Biochemist: A lone methionine sits among the aliphatic and charged residues of this site on our target, a RelE/ParE family toxin from a type II toxin-antitoxin system. The binder is a nanobody, numbered sequentially along its chain.

The target sequence is: MVSKLIITTDAEQDLDSIYDYILNHFLSPQAAENTMSNIKLGIKRILDIPEIGINVSERVGREFPAEQKLRMLIVGSYLVFYIIDAQTAVILRVTHQKRDWISLFK

The starting nanobody is: QLQLVESGGGLVQAGGSMRLSCAASGSISFKRMGWHRQAPGKQRELVAAINAFIAKYDDSVKGRFTISRDNTKNTVYLQMNSLKVEDTAVYYCARIRETLGGPTYYWGQGTQVTVSS

The two are predicted to dock like this:
């Protein structure tokens, strides 16, 4: 099963941006960390059940040539985009559900 | 760039205890963090690492050292108990980035730990 987790530079920047946005608009490190903790639990679920996320190509009815096995897991207001490469889970992006996220995966 | 500042080092007698702290300039919630050490004339070696889920230790420190973190303070700790003279080294806090090509490291400035017999 999954034995390794990689969070890409893009995904880390996404997570840092989410943290900073919540911190700066609600002035609460605890509120920002609570959101991070929920996303962390979602990632833990991906590690335990790699197929838990929705296959994005099947959901939207089109192919993403660069990310053919792209999956997404919904965690509250956020989407966690990932692939499984052999025994490695690779977290590619983390976006708000209302963002135009399809443009990230042309 | 995440900045790392170590503190808490110093002189301690063998059998004693010491806690090191590493303050980070931003969120560490999803980052793998570690403590490494370098004795004079030796290569820098991993002591302990912690990611979002689990901690790992070098065999030479298991049961004596504990890595922990406080994500709301962006701080990583290394509690060192039952210290031995061979634990003497400069201790570095690290942010460890896993890649498919192996880990890369971003280092703090280091803090000296000296264990006297």
């Amino acid at each position: 099963m999954v034995s390794k987790l990689i969070i890409t530079t893009d995904a880390e920047q996404d997570l840092d941006s989410i943290y900073d946005y919540i911190l700066n608009h609600f002035l609460s490190p605890q509120a920002a960390e609570n959101t991070m903790s929920n996303i962390k639990l979602g990632i833990k679920r991906i590690l335990d059940i790699p197929e838990i996320g929705i296959n994005v190509s099947e959901r939207v009815g089109r192919e993403f040539p660069a990310e053919q096995k792209l999956r997404m897991l919904i965690v509250g207001s956020y989407l966690v985009f990932y692939i499984i490469d052999a025994q490695t889970a690779v977290i590619l992006r983390v976006t708000h559900q209302k963002r135009d996220w399809i443009s990230l995966f042309k | 760039q995440l900045q790392l500042v170590e503190s808490g080092g110093g002189l301690v007698q063998a059998g004693g205890s010491m806690r090191l702290s590493c303050a980070a300039s931003g969120s560490i919630s999803f980052k793998r963090m570690g403590w490494h050490r370098q004795a004079p004339g030796k290569q820098r070696e991993l002591v302990a690492a912690i990611n979002a889920f689990i901690a790992k230790y070098d065999d030479s420190v298991k049961g004596r050292f504990t890595i922990s973190r406080d994500n709301t303070k962006n701080t990583v700790y290394l509690q060192m108990n039952s210290l031995k003279v061979e634990d003497t080294a400069v201790y570095y806090c690290a942010r460890i980035r896993e890649t498919l090509g192996g880990p890369t490291y971003y280092w703090g400035q280091g803090t000296q730990v000296t264990v006297s017999s």

What does K to A at position 31, in CDR1, do?

Structural biologist: It ranks lower than the start. That verdict, like every structure and outcome here, is computed rather than measured. Binder K31 forms a salt bridge with target D16, whereas the alanine variant has no reliable placement, so the charge probably helps. The start remains our baseline, the best design so far.

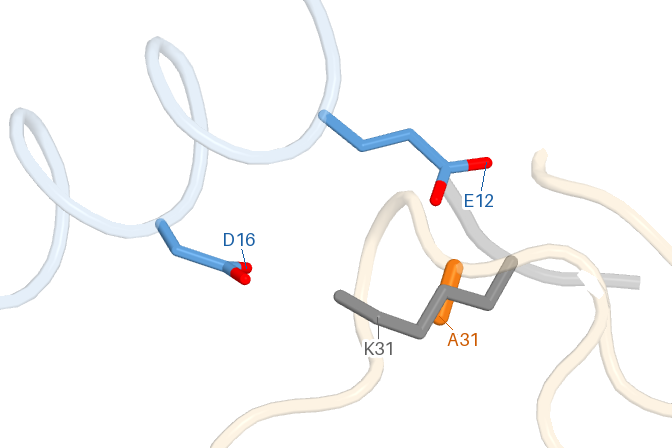
K to A at position 31, with the old side chain gray, the new one orange, and target E12 and D16 blue. Dashes in these pictures mark polar contacts in a single prediction; the text goes by what most predictions agree on, which may be fewer bonds.

Biochemist: And F to Y at position 53, in CDR2?

Structural biologist: That is expected to be a weaker binder. F53 lies against target K40, K44 and L47, and with tyrosine the binding mode becomes uncertain. A hydroxyl may be awkward among leucine and the lysines' hydrocarbon stems.

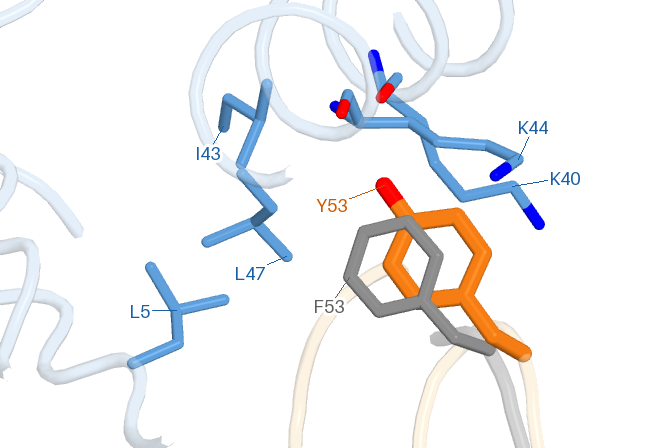
F to Y at position 53, laid onto the earlier pose, with target L5, K40, I43, K44 and L47.

Biochemist: Next door, what about A to I at position 52?

Structural biologist: It ranks higher and becomes the baseline. Alanine touches only target K40, while isoleucine also reaches L5 and I43, plausibly burying more nonpolar surface. Binder S29 switches its hydrogen bond from target E33 to K40, and framework N71 leaves E33.

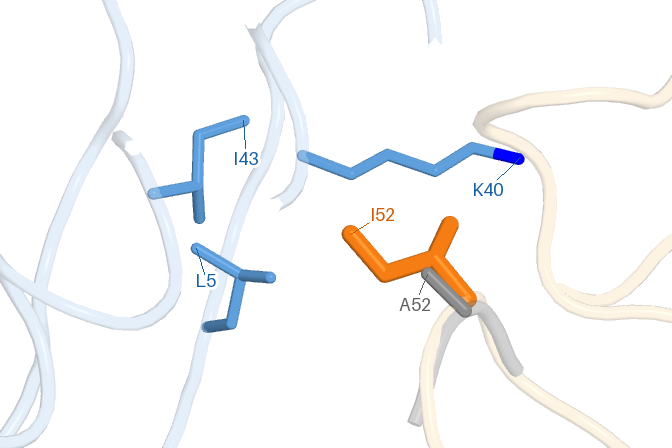
A to I at position 52, with target L5, K40 and I43.

Biochemist: How does K to R at position 31 fare?

Structural biologist: This is expected to be a stronger binder, and it carries forward. In the baseline, K31 merely rests against target E12. Arginine keeps that contact and forms salt bridges with E12 and D16, probably because its broad guanidinium group can span the acids.

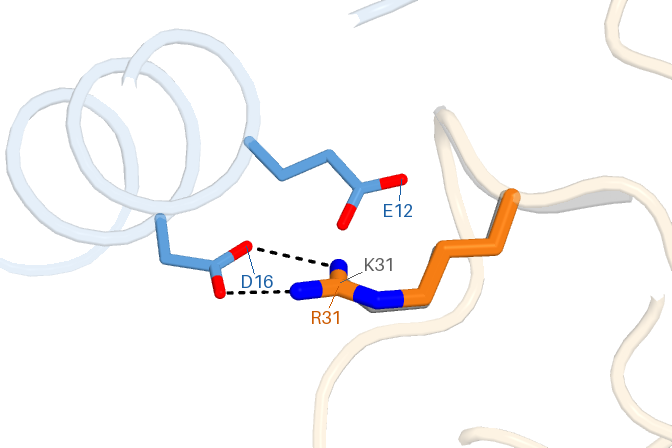
K to R at position 31, with target E12 and D16.

Biochemist: Take F to M at position 30 together with T to L at position 99.

Structural biologist: The pair ranks far lower, with no trustworthy pose. In the baseline, CDR1's F30 nestles among target I7, L15, M36, I39, K40 and I43, and CDR3's T99 has a backbone hydrogen bond with target K4. I suspect the lost ring, but this trial cannot separate the replacements.

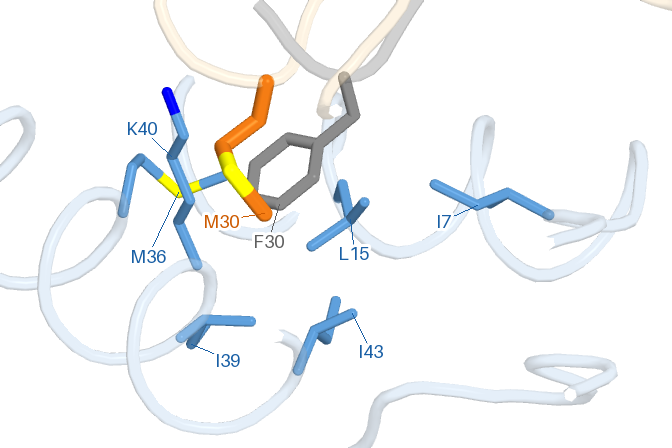
F to M at position 30, with target I7, L15, M36, I39, K40 and I43.

Biochemist: What of S to F at position 29 with I to E at position 54?

Structural biologist: Together they rank higher, and both are kept. Position 29 trades its hydrogen bond to target K40 for packing against M36 and K40. Binder I52 gains a backbone hydrogen bond with K40 but loses target I43. Position 54 makes no lasting contact either way, so covering the methionine is an attractive explanation, though neither replacement is tested alone.

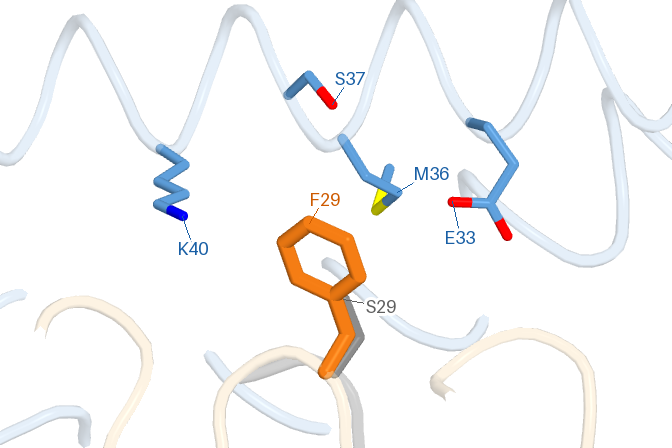
S to F at position 29, with target E33, M36, S37 and K40.

Biochemist: In CDR3, R to Y at position 97 with P to E at position 103?

Structural biologist: The result is expected to be a stronger binder and is the new baseline. R97's hydrogen bond to target T9 and salt bridge with E12 give way to tyrosine resting on T9. Neither residue at 103 engages the target steadily. Binder F53 gains target L5, and binder L100 gains D85 and V90, while the backbone hydrogen bonds of binder I52 and T99 disappear. Wider packing may outweigh those polar losses, but credit belongs to the pair.

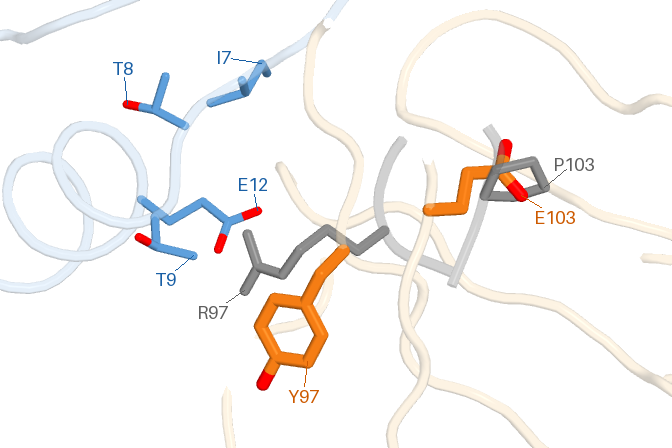
R to Y at position 97 and P to E at position 103, with target I7, T8, T9 and E12.

Biochemist: What happens with L to D at position 100?

Structural biologist: It ranks far lower. Leucine covers I6, D85, T88 and V90 on the target's strands, and aspartate holds on to none of them. A carboxylate presumably suits neither the nonpolar surface nor the like charge of D85.

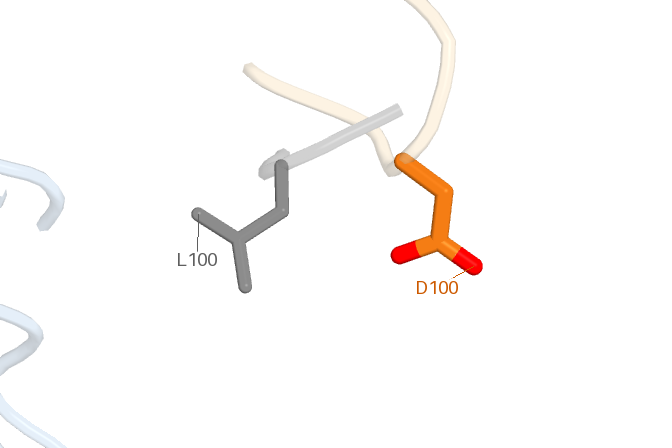
L to D at position 100, with the old binder laid onto the new pose and no target residue near enough to draw.

Biochemist: And E to Y at position 98?

Structural biologist: A weaker binder is expected. Tyrosine keeps glutamate's contact with target I6 and adds packing and a hydrogen bond at K4. However, binder L100 loses target I6, D85 and T88, so the local gain seems to cost more further along the loop.

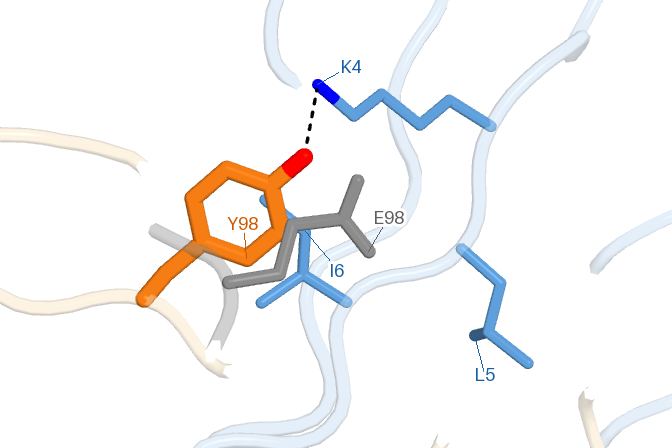
E to Y at position 98, with target K4, L5 and I6.

Biochemist: How about F to D at position 53 plus T to I at position 99?

Structural biologist: That ranks far below the baseline and cannot be placed with confidence. F53 spans target L5, K40, I43, K44 and L47, while T99 only grazes I6. Putting a charge on that largely nonpolar patch is the likelier cause, despite the lysines, although both replacements could contribute.

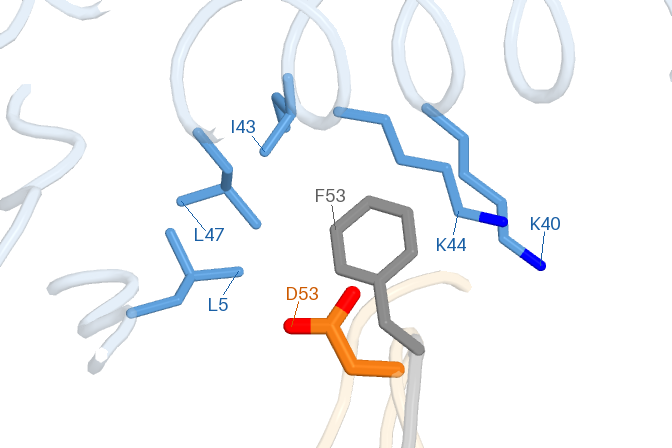
F to D at position 53, with target L5, K40, I43, K44 and L47.

Biochemist: What does R to Y at position 95 give?

Structural biologist: It ranks lower. This CDR3 arginine forms a salt bridge with target E12. Tyrosine still touches E12 and hydrogen bonds to it, but a neutral partner apparently cannot match the charge pairing.

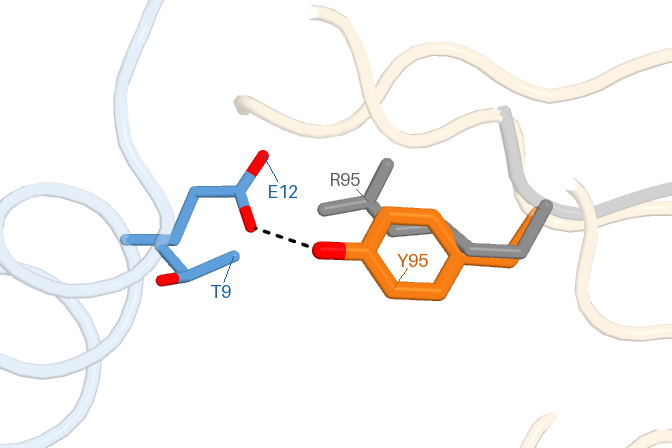
R to Y at position 95, with target T9 and E12.

Biochemist: And F to S at position 30, alone?

Structural biologist: That is expected to be a much weaker binder. The ring fills the pocket around target L15, M36 and I43, and with serine no dependable pose emerges. This trial isolates position 30 and suggests that a small polar side chain leaves the pocket unfilled.

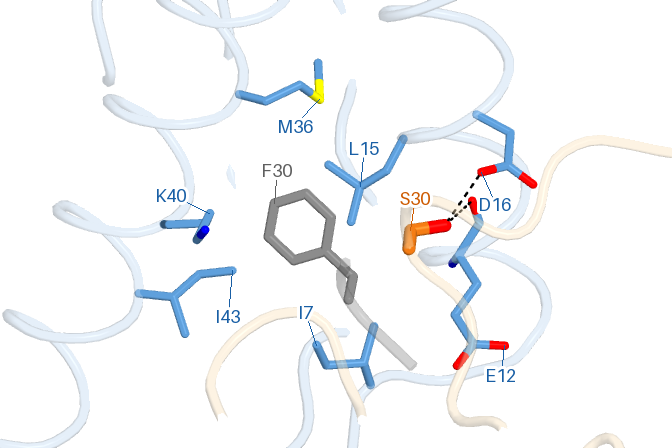
F to S at position 30, with target I7, E12, L15, D16, M36, K40 and I43.

Biochemist: Consider R to Y at position 31 with Y to L at position 97.

Structural biologist: The combination ranks lower. Y31 touches target E12 and D16 and hydrogen bonds to D16, but arginine's salt bridges are gone. L97 only brushes target T9 and E12, where tyrosine sits against T9. Either loss could be responsible.

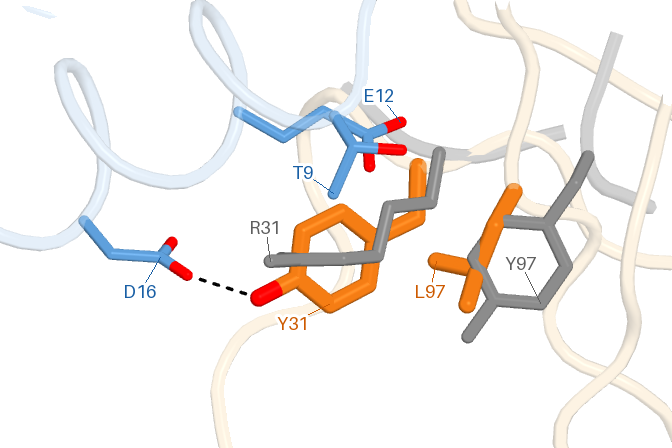
R to Y at position 31 and Y to L at position 97, with target T9, E12 and D16.

Biochemist: What about I to E at position 52, beside target K40?

Structural biologist: It is expected to be a weaker binder. Glutamate keeps the K40 contact and adds a backbone hydrogen bond, but no salt bridge forms. Binder F29 exchanges target K40 for Y19, and F30 loses target M36, so disturbed CDR1 packing may be the cost.

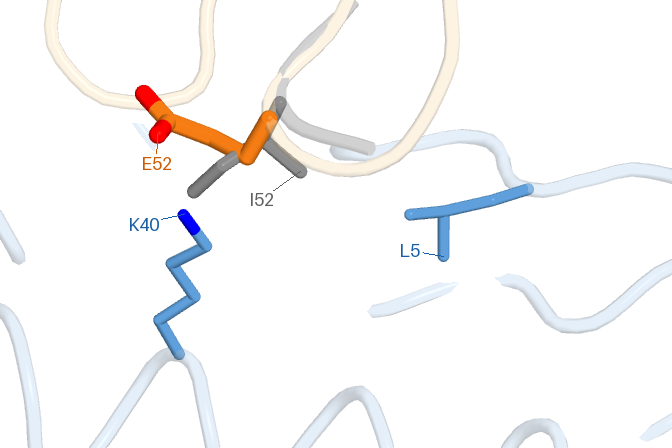
I to E at position 52, with target L5 and K40.

Biochemist: And F to I at position 53 with E to M at position 98?

Structural biologist: They rank far lower. I53 retains target L5, K44 and L47 but misses K40 and I43. M98 touches target I6 as glutamate does, and binder L100 loses V90. Isoleucine's shorter reach may matter, but these modest changes do not fully explain so large a drop.

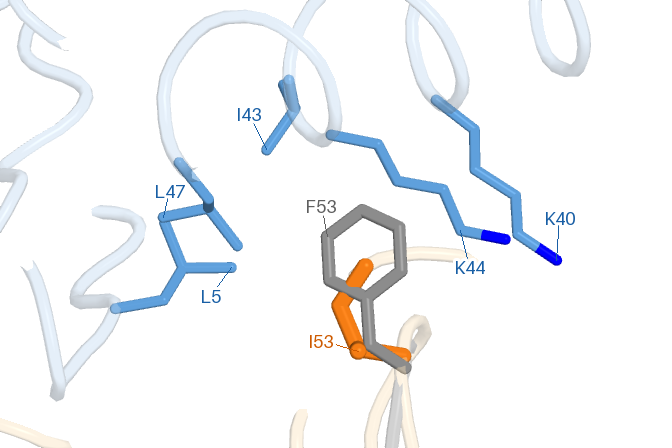
F to I at position 53, with target L5, K40, I43, K44 and L47.

Biochemist: How does F to Y at position 30 do with T to L at position 99?

Structural biologist: A much weaker binder is expected. Y30 hydrogen bonds to the backbone of target M36 but loses I39 and K40, and binder I52 also stops packing against K40. Position 99 remains marginal. The hydroxyl may unseat the ring, though L99 cannot be excluded.

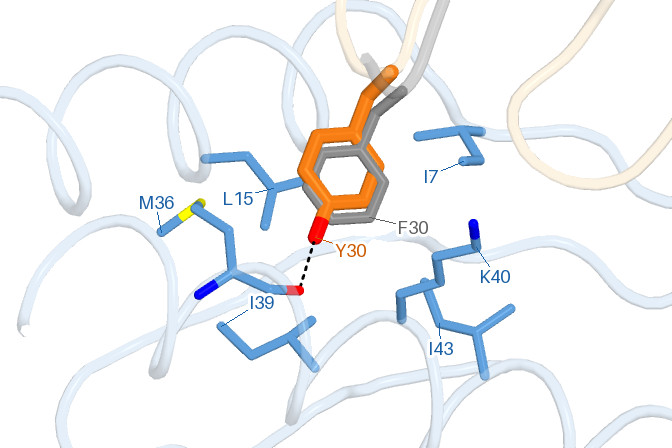
F to Y at position 30, with target I7, L15, M36, I39, K40 and I43.

Biochemist: What about F to V at position 30 with R to K at position 31?

Structural biologist: This ranks far lower. Valine reaches only target E12 and L15, and lysine keeps the D16 salt bridge but not the one to E12. Binder F29 and I52 both lose target K40. A mostly vacant pocket and reduced charge pairing probably combine.

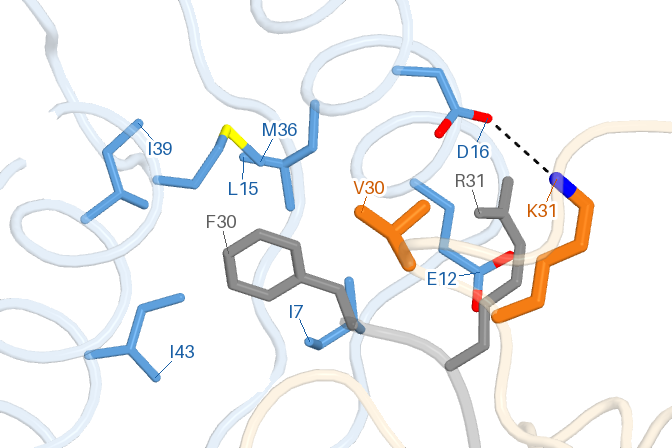
F to V at position 30 and R to K at position 31, with target I7, E12, L15, D16, M36, I39 and I43.

Biochemist: Which design ranks highest overall?

Structural biologist: The one carrying F29, R31, I52, E54, Y97 and E103. It ranks far above the start, and its interface is predicted with confidence.

Its sequence is: QLQLVESGGGLVQAGGSMRLSCAASGSIFFRRMGWHRQAPGKQRELVAAINIFEAKYDDSVKGRFTISRDNTKNTVYLQMNSLKVEDTAVYYCARIYETLGGETYYWGQGTQVTVSS

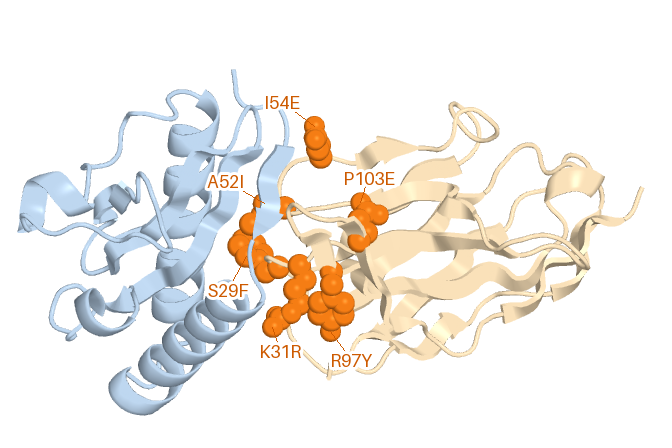
The whole final complex, with the target pale blue, the binder pale orange, and side chains that differ from the start as orange spheres.

Biochemist: So what does this target want from a binder?

Structural biologist: The predictions favor nonpolar anchors: phenylalanine at 30 in the pocket by target M36, phenylalanine at 53 across target I43 and L47, and leucine at 100 on the strands. They also favor isoleucine at 52, and arginines at 31 and 95 facing the acidic patch of target E12 and D16. Aromatic rings at 29 and 97 fit well, though each arrives with a second replacement.

They disfavor acids at 52 and 100, and probably 53, as well as smaller or hydroxyl-bearing substitutes for the anchoring phenylalanines and neutral residues at 31 or 95. An added contact, as with tyrosine at 98, appears not to be worth loosening an anchor.